Researcher: The target is the pyruvate/ketoisovalerate oxidoreductase catalytic domain-containing protein from Olavius sp. associated proteobacterium Delta 1.

Target sequence: MIEISFNGRGGQGVVIASQILGTAFFKAGYYPQCYSVFGGERRGAPLASFLRVDNQKILLKCEIKHPNELLCFDDSLFDPQEVRAQLLPGGSILINTRKGPEVFSDLARDFKVGIIDGLAVSHNVGLGGFFNTIMVGAYGAFTGNIGLDPIVEAVMEMAPVKPELNADGSRAAFEGVTIVEPTNPTGGAHG

Starting minibinder sequence: QESVSPSFENPEELIKIKKEFRERLEELAKKYSEEEVKEILKKEFAKTPLIGSVDFMVDAYFN

Backbone model:
Amino acid sequence: MIEISFNGRGGQGVVIASQILGTAFFKAGYYPQCYSVFGGERRGAPLASFLRVDNQKILLKCEIKHPNELLCFDDSLFDPQEVRAQLLPGGSILINTRKGPEVFSDLARDFKVGIIDGLAVSHNVGLGGFFNTIMVGAYGAFTGNIGLDPIVEAVMEMAPVKPELNADGSRAAFEGVTIVEPTNPTGGAHG
Amino acid sequence: QESVSPSFENPEELIKIKKEFRERLEELAKKYSEEEVKEILKKEFAKTPLIGSVDFMVDAYFN
């Protein structure tokens, strides 16, 4: 079973992205379960969506508290302490960011970390600031859990506007992920 | 406020609702402002999995 948390802000298409990815998994022959948590005035984490995927029907009704995969749509919400508390050991995180990979090298010692400049990709393909389908395409390349074809099919059916440009965005994103290399500690102090 | 959206496990229902939403949006956009369209669609789709996406989908349509 894969458990995915999608973290971002209202207006970034977080909910739609989770629904697109869930639909892509369904088209690939898996069983999704998708839900979202709203409460935008609650604190500095205005929006989260959650997706379970398995090879059989999911009967769980409990909240996802420790996902094995995390998508961060807005790097202003990124907090490595919260990631370490939330993400399962050995888990994966994909971050939409313009920052260089060196910023995340410490986190990469404990987790698989991917980064993508989603805004640069969305602008280059003609989507302007609408980067949510870039994150869906990047997820496929980053994790290898799902191929590009079912992602494109889901995007074509579910993008609210410009389905062909959104599909182009997912294709471009499939080649746009940087895997962050962990840095070695100075002096070899770790045992 | 609502803390959890309606869940879905069958995307075919969601795809149908999104098609209905798009058709309704196009119809309303001929008569109303972007903000009026948002308010109308939030009421009409309040009990669907789309409720958390109305602002995003309307913004995407007008921009």
């Amino acid at each position: 079973m894969i458990e995915i948390s999608f973290n971002g802000r209202g207006g970034q298409g977080v909910v739609i992205a989770s629904q697109i990815l869930g639909t892509a998994f369904f088209k690939a022959g898996y069983y999704p379960q998708c839900y979202s948590v709203f409460g935008g005035e609650r604190r500095g984490a205005p929006l989260a969506s959650f997706l379970r995927v398995d090879n059989q029907k999911i009967l769980l009704k409990c909240e996802i508290k420790h996902p094995n995969e995390l998508l961060c749509f807005d790097d202003s919400l990124f907090d490595p302490q919260e990631v370490r508390a939330q993400l399962l050991p050995g888990g994966s995180i994909l971050i939409n960011t313009r920052k260089g990979p060196e910023v995340f090298s410490d986190l990469a010692r404990d987790f698989k970390v991917g980064i993508i400049d989603g805004l640069a990709v969305s602008h280059n393909v003609g989507l302007g600031g609408f980067f949510n389908t870039i994150m869906v395409g990047a997820y496929g390349a980053f994790t290898g859990n799902i191929g590009l074809d079912p992602i494109v099919e889901a995007v074509m059916e579910m993008a609210p506007v410009k389905p062909e440009l959104n599909a182009d965005g997912s294709r471009a994103a499939f080649e746009g992920v940087t895997i962050v290399e962990p840095t070695n500690p100075t002096g070899g102090a770790h045992g | 406020q609502e803390s959890v959206s309606p869940s879905f496990e069958n995307p075919e229902e969601l795809i149908k609702i999104k098609k209905e939403f798009r058709e309704r949006l196009e119809e309303l956009a001929k008569k109303y402002s972007e903000e009026e369209v948002k308010e109308i669609l939030k009421k009409e789709f309040a009990k669907t999995p789309l409720i958390g996406s109305v602002d995003f989908m309307v913004d995407a349509y007008f921009n």

Modeller: All the structures and binding outcomes here are computed predictions, not laboratory measurements.

Researcher: The first round changes the binder with S3K/L50R. What happens?

Modeller: Predicted affinity is higher, so both changes carry forward. Both are in loops. K3 keeps the serine's backbone hydrogen bond with target F38. L50 only grazes target Q19, whereas R50 bonds to it through its backbone, while the equivalent bond from binder P49 disappears. Binder I15 also settles against target T23 and M158. Neither change can be credited alone.

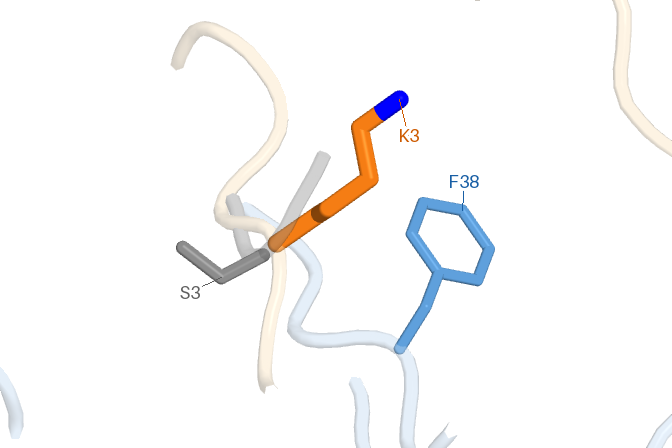
S3K beside target F38, with the old side chain gray, the new one orange and target residues blue. The close-ups each come from a single predicted structure, whose polar contacts are dashed; the text goes by what most predictions agree on, which may be fewer bonds.

Researcher: What does N10Q/L25P do?

Modeller: Predicted affinity is much lower, and the pair is dropped. Before the change, binder N10 rests on target F26 and L25 lies at the edge of target V161. Afterwards the binder has no reliable placement. Proline lacks the amide hydrogen that a helix needs, so P25 may disrupt the first helix, though N10Q could contribute.

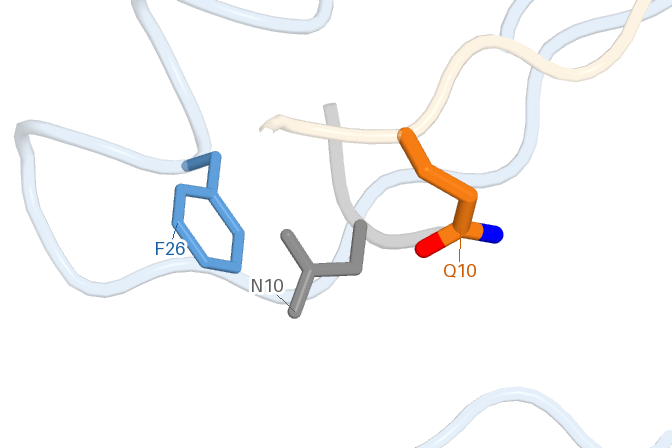
N10Q near target F26, with the variant laid onto the earlier design's pose.

Researcher: And G52L by itself?

Modeller: It lowers predicted affinity, so glycine stays. Binder G52 has no lasting target contact, and leucine reaches target F38. However, binder R50 loses its bond to target Q19, and binder F21 and D59 leave target P160 and F130. I infer that this loop needs glycine's small size or backbone freedom to sit well.

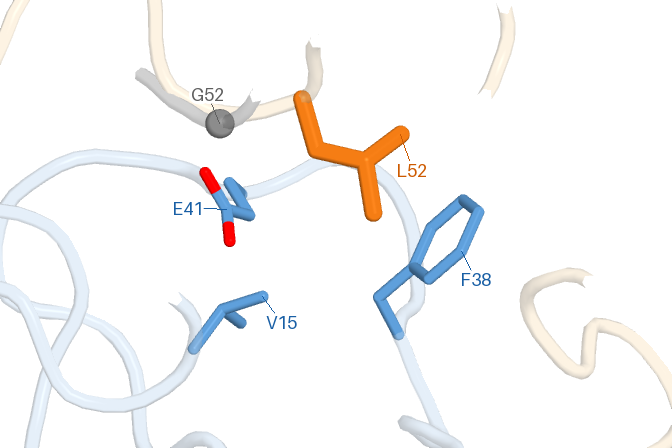
G52L with target V15, F38 and E41.

Researcher: How does K3Y/F8V compare with the best design so far?

Modeller: Its predicted affinity is lower, and it is set aside. Y3 loses the backbone bond with target F38. V8 still touches target C34, but lacks the phenylalanine's backbone bond there and its packing on target Q19. The binder's N-terminal stretch normally pairs with a target strand, backbone to backbone, and these changes together seem to loosen that pairing.

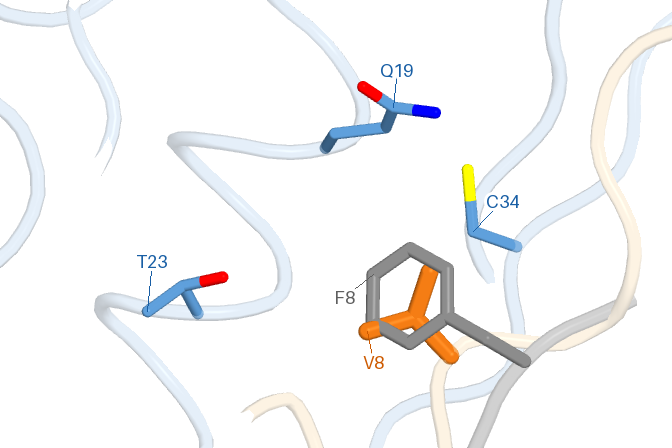
F8V with target Q19, T23 and C34.

Researcher: Next is N10T/R50L.

Modeller: Predicted affinity falls, so N10 and R50 remain. T10 gives up the contact with target F26. Restoring leucine at 50 hands the backbone bond with target Q19 back to binder P49, and binder I15 leaves target T23 and M158. This reverses several effects of the first round, hinting that R50 helps seat the binder, although N10T clouds the comparison.

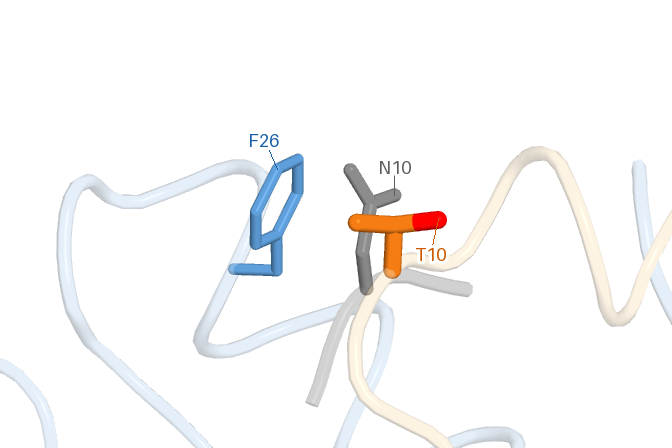
N10T near target F26.

Researcher: What about S7F/F8H?

Modeller: Predicted affinity is about the same, and the pair isn't kept. Binder S7 touches target Y35, while the larger F7 also reaches target Q33, K61 and C62. H8 retains the backbone bond with target C34 but loses the packing on C34 and target Q19. Gains and losses may cancel, even with a new salt bridge from binder E9 to target K61.

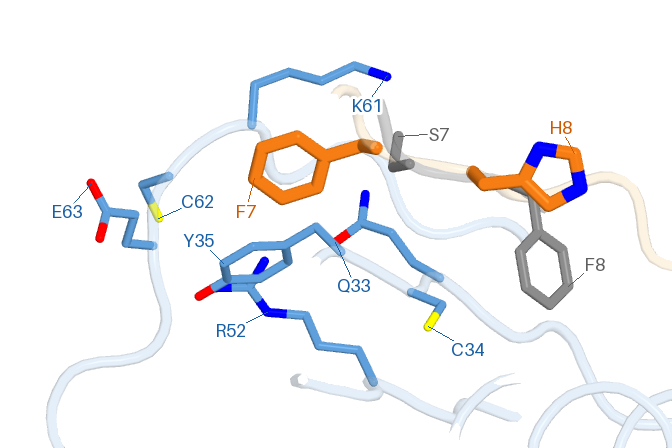
S7F/F8H with target Q33, C34, Y35, R52, K61, C62 and E63.

Researcher: What comes of E9M/F21R?

Modeller: Lower predicted affinity, so neither carries forward. Binder E9 lies against target Q33, and F21, in the first helix, against target P160. Neither replacement holds a contact. Binder S5 also loses its hydrogen bonds with target S36, so the loss may reflect weaker strand pairing as well as the removal of a ring suited to proline's nonpolar surface.

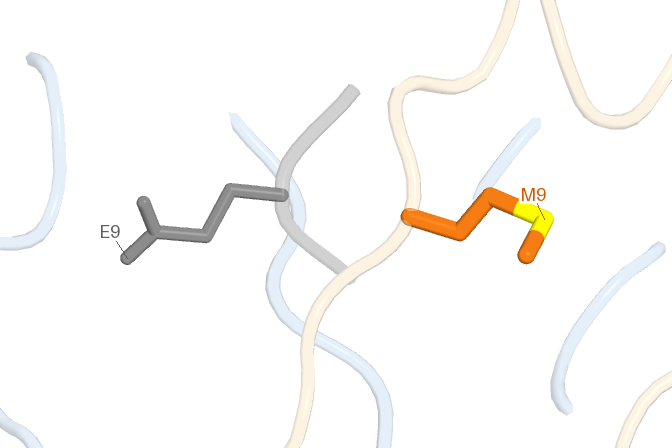
E9M, with the old binder laid onto the new pose and no target residue close enough to draw.

Researcher: How does P11L/F56Y fare?

Modeller: Predicted affinity drops, and the best design so far stands. In the first helix, L11 keeps proline's contact with target T23 but loses target F26. In the third helix, Y56 occupies the same site as phenylalanine, against target G11, Q12, G13, I16, F130 and N132, and its hydroxyl can now bond to N132. That apparently fails to offset the losses, which include backbone bonds from binder S5 and F8 to the target strand.

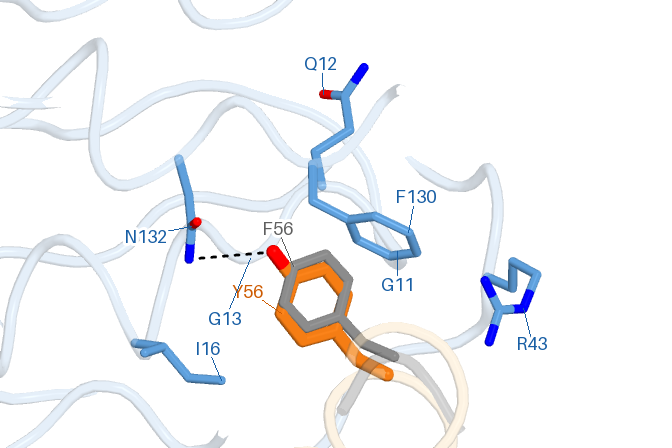
F56Y with target G11, Q12, G13, I16, R43, F130 and N132.

Researcher: And E2D?

Modeller: There is no real change in predicted affinity, so E2 stays. Near the binder's tip, glutamate brushes target F38, while the shorter aspartate rests on target V37. The charge is unchanged, and this peripheral contact seems to matter little.

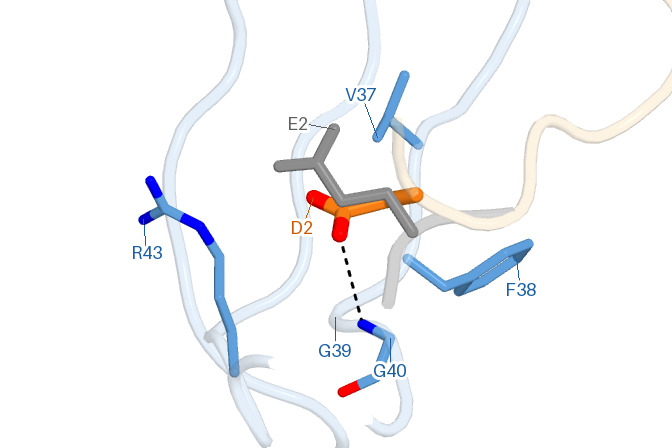
E2D with target V37, F38, G39, G40 and R43.

Researcher: What does the round with L25K/A60L show?

Modeller: A far lower predicted affinity, and both are discarded. Binder A60, in the third helix, normally touches target F130 and makes a backbone bond to target K162, but this variant can't be placed with confidence. L25 has little target contact, yet both variants replacing it fare badly. It may support the binder's own fold, though each has a second change that could be responsible.

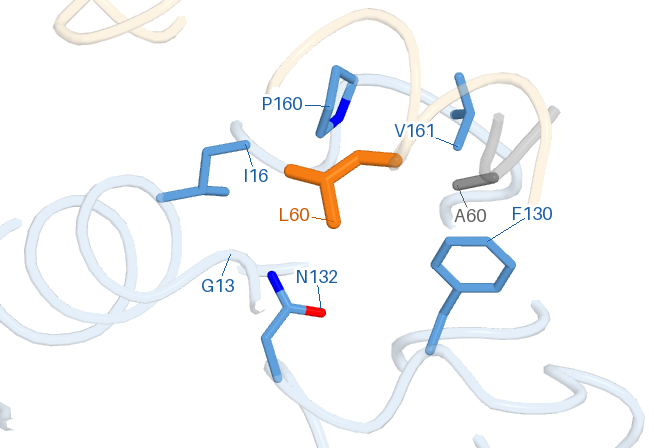
A60L with target G13, I16, F130, N132, P160 and V161, with the variant laid onto the earlier design's pose.

Researcher: Then N10H/L14T?

Modeller: Predicted affinity is much lower here too, so the pair is left behind. H10 preserves the contact with target F26. In the first helix, L14 spans target Q19 and M158, whereas T14 reaches only M158. Binder K18 and R50 also lose their bonds to target Q19. Threonine is shorter, more polar and less suited to helices, making it a plausible but unproven cause.

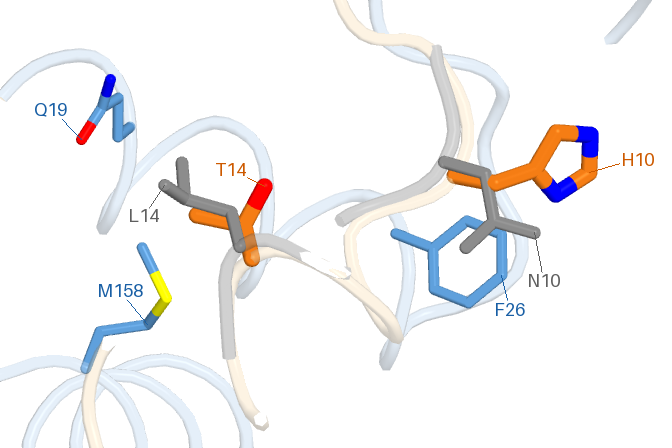
N10H/L14T with target Q19, F26 and M158.

Researcher: What happens with P11F/Y61K?

Modeller: Predicted affinity rises, making this the best design so far. Binder P11 touches target T23 and F26, and F11 extends that to target G22, P32 and C34. A broad aromatic ring seems to suit this patch between helix and strand, which L11 covers poorly. Binder K61 keeps tyrosine's contact with target V161, probably through its hydrocarbon stem. The contacts point to F11, but its effect isn't isolated.

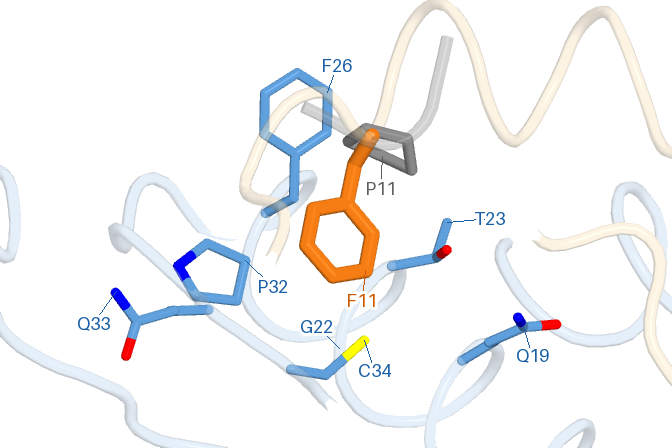
P11F with target Q19, G22, T23, F26, P32, Q33 and C34.

Researcher: On that background, what about K18A/A60M?

Modeller: This pair raises predicted affinity and is kept. A18 still touches target M158 but gives up lysine's hydrogen bond to target Q19, which now bonds to the backbone of binder G52. M60 adds target V161 to alanine's contact with target F130, and a flexible, nonpolar chain suits those hydrophobic neighbours. The gain belongs to the pair, and comes despite binder K38 approaching the similarly positive target R43.

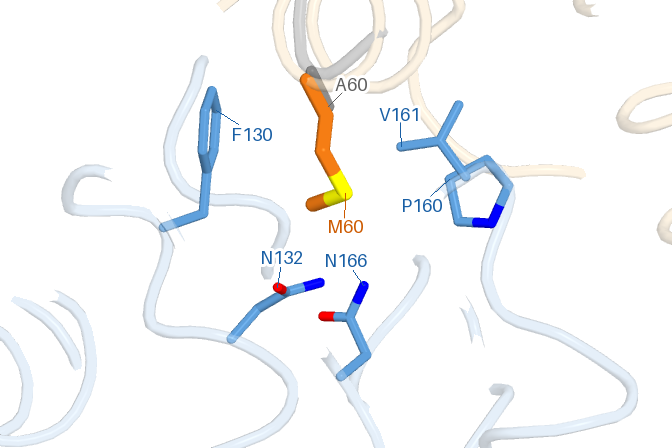
A60M with target F130, N132, P160, V161 and N166.

Researcher: Next, P49A/R50Y.

Modeller: Predicted affinity holds about level, so the pair isn't adopted. Binder P49 only skims target F38, while A49 takes over the backbone bond to target Q19 from position 50. Y50 lies against target I16, and binder G52 loses its own bond to Q19. The loop appears to have alternative ways of engaging this surface, so arginine isn't indispensable.

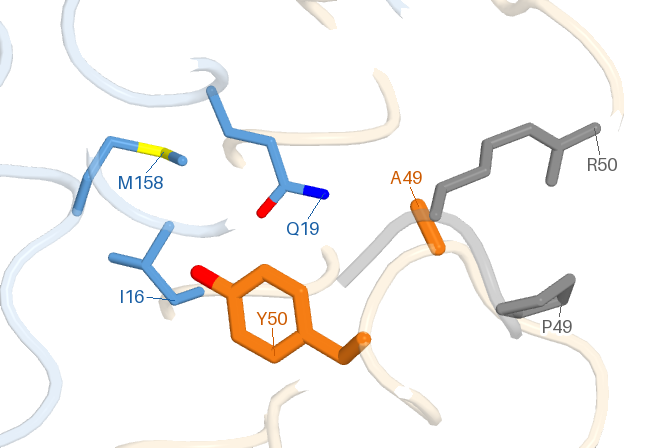
P49A/R50Y with target I16, Q19 and M158, with the old binder laid onto the new pose.

Researcher: Does E12V make a difference?

Modeller: Predicted affinity is essentially unchanged, and E12 stays. Both side chains rest on target F26 from the first helix. Glutamate's nonpolar stem may already supply what valine offers there.

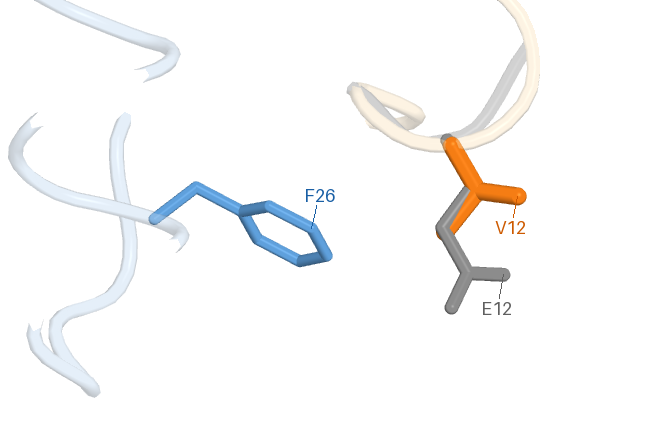
E12V beside target F26.

Researcher: And K3R?

Modeller: It leaves predicted affinity about where it is, so K3 remains. Both long, positive residues make the same backbone bond with target F38. Binder K38 is no longer close to target R43, with no evident benefit.

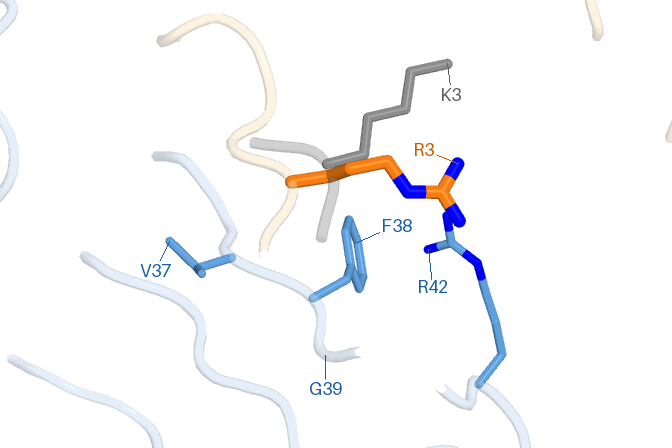
K3R with target V37, F38, G39 and R42.

Researcher: What does F8M do?

Modeller: Predicted affinity is higher, and M8 joins the best design so far. Like phenylalanine, it packs against target C34 and pairs with its backbone. Elsewhere, binder I51 replaces M57 against target I16. A flexible, unbranched chain may fit better beside binder F11, but the contacts don't clearly explain the gain.

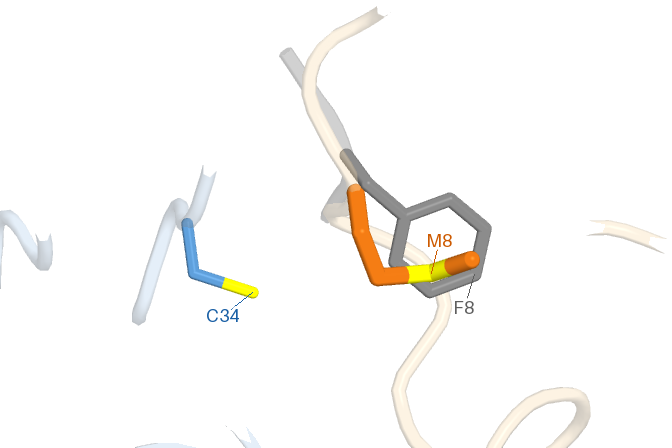
F8M beside target C34.

Researcher: How does G52L fare in this newer background?

Modeller: Predicted affinity is lower, so glycine is retained. G52 here makes a backbone bond to target Q19, while L52 holds no contact. Binder R50 loses a salt bridge with target E41, and binder I51 leaves target I16. As before, leucine seems to disturb the surrounding loop.

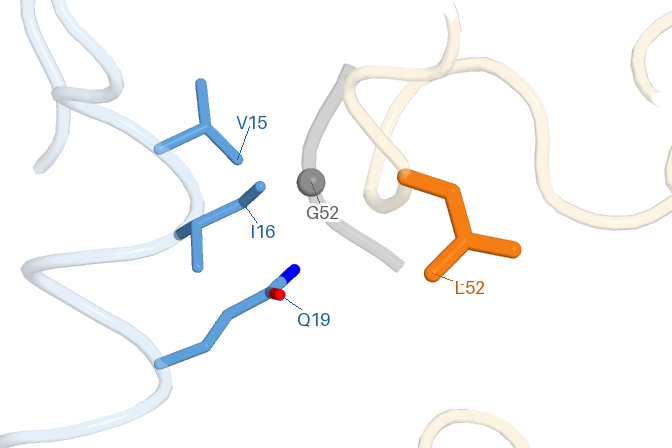
G52L with target V15, I16 and Q19.

Researcher: Which design is best overall?

Modeller: The one carrying S3K/F8M/P11F/K18A/L50R/A60M/Y61K. Its predicted affinity is far higher than the starting design's, and its interface is modelled with confidence.

Final sequence: QEKVSPSMENFEELIKIAKEFRERLEELAKKYSEEEVKEILKKEFAKTPRIGSVDFMVDMKFN

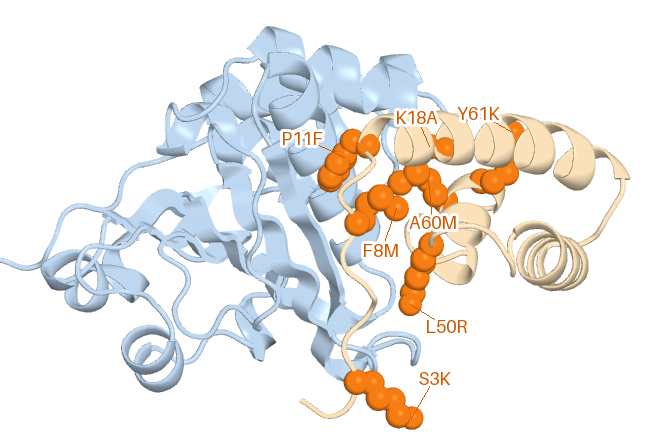
The whole final complex, with the target pale blue, the binder pale orange and side chains that differ from the start as orange spheres.

Researcher: What does this target want from a binder?

Modeller: The predictions favor an extended stretch whose backbone, at binder positions 3, 5 and 8, pairs with target F38, S36 and C34. Lysine or arginine serves at 3, and methionine is preferred at 8.

Along the first helix, they favor an aromatic ring at 11 against target G22, T23, F26, P32 and C34, and nonpolar residues at 14, 15 and 18 along target T23 and M158. Binder K19 adds a salt bridge to target E157, and R22 bonds to the backbone of target M156 and A159, though neither is varied.

In the later loop, the favored arrangement has glycine at 52 and backbone bonds to target Q19, with binder R50 reaching target E41. From the third helix, binder F56 lies against target G11 to G13, I16, F130 and N132, while methionine at 60 covers target F130, P160 and V161.

The clearest thing to avoid is leucine at 52. Paired changes also argue, less directly, against proline or lysine at 25, threonine at 14 and anything that loosens the strand pairing. An extra contact doesn't reliably raise predicted affinity when it comes at the cost of existing ones.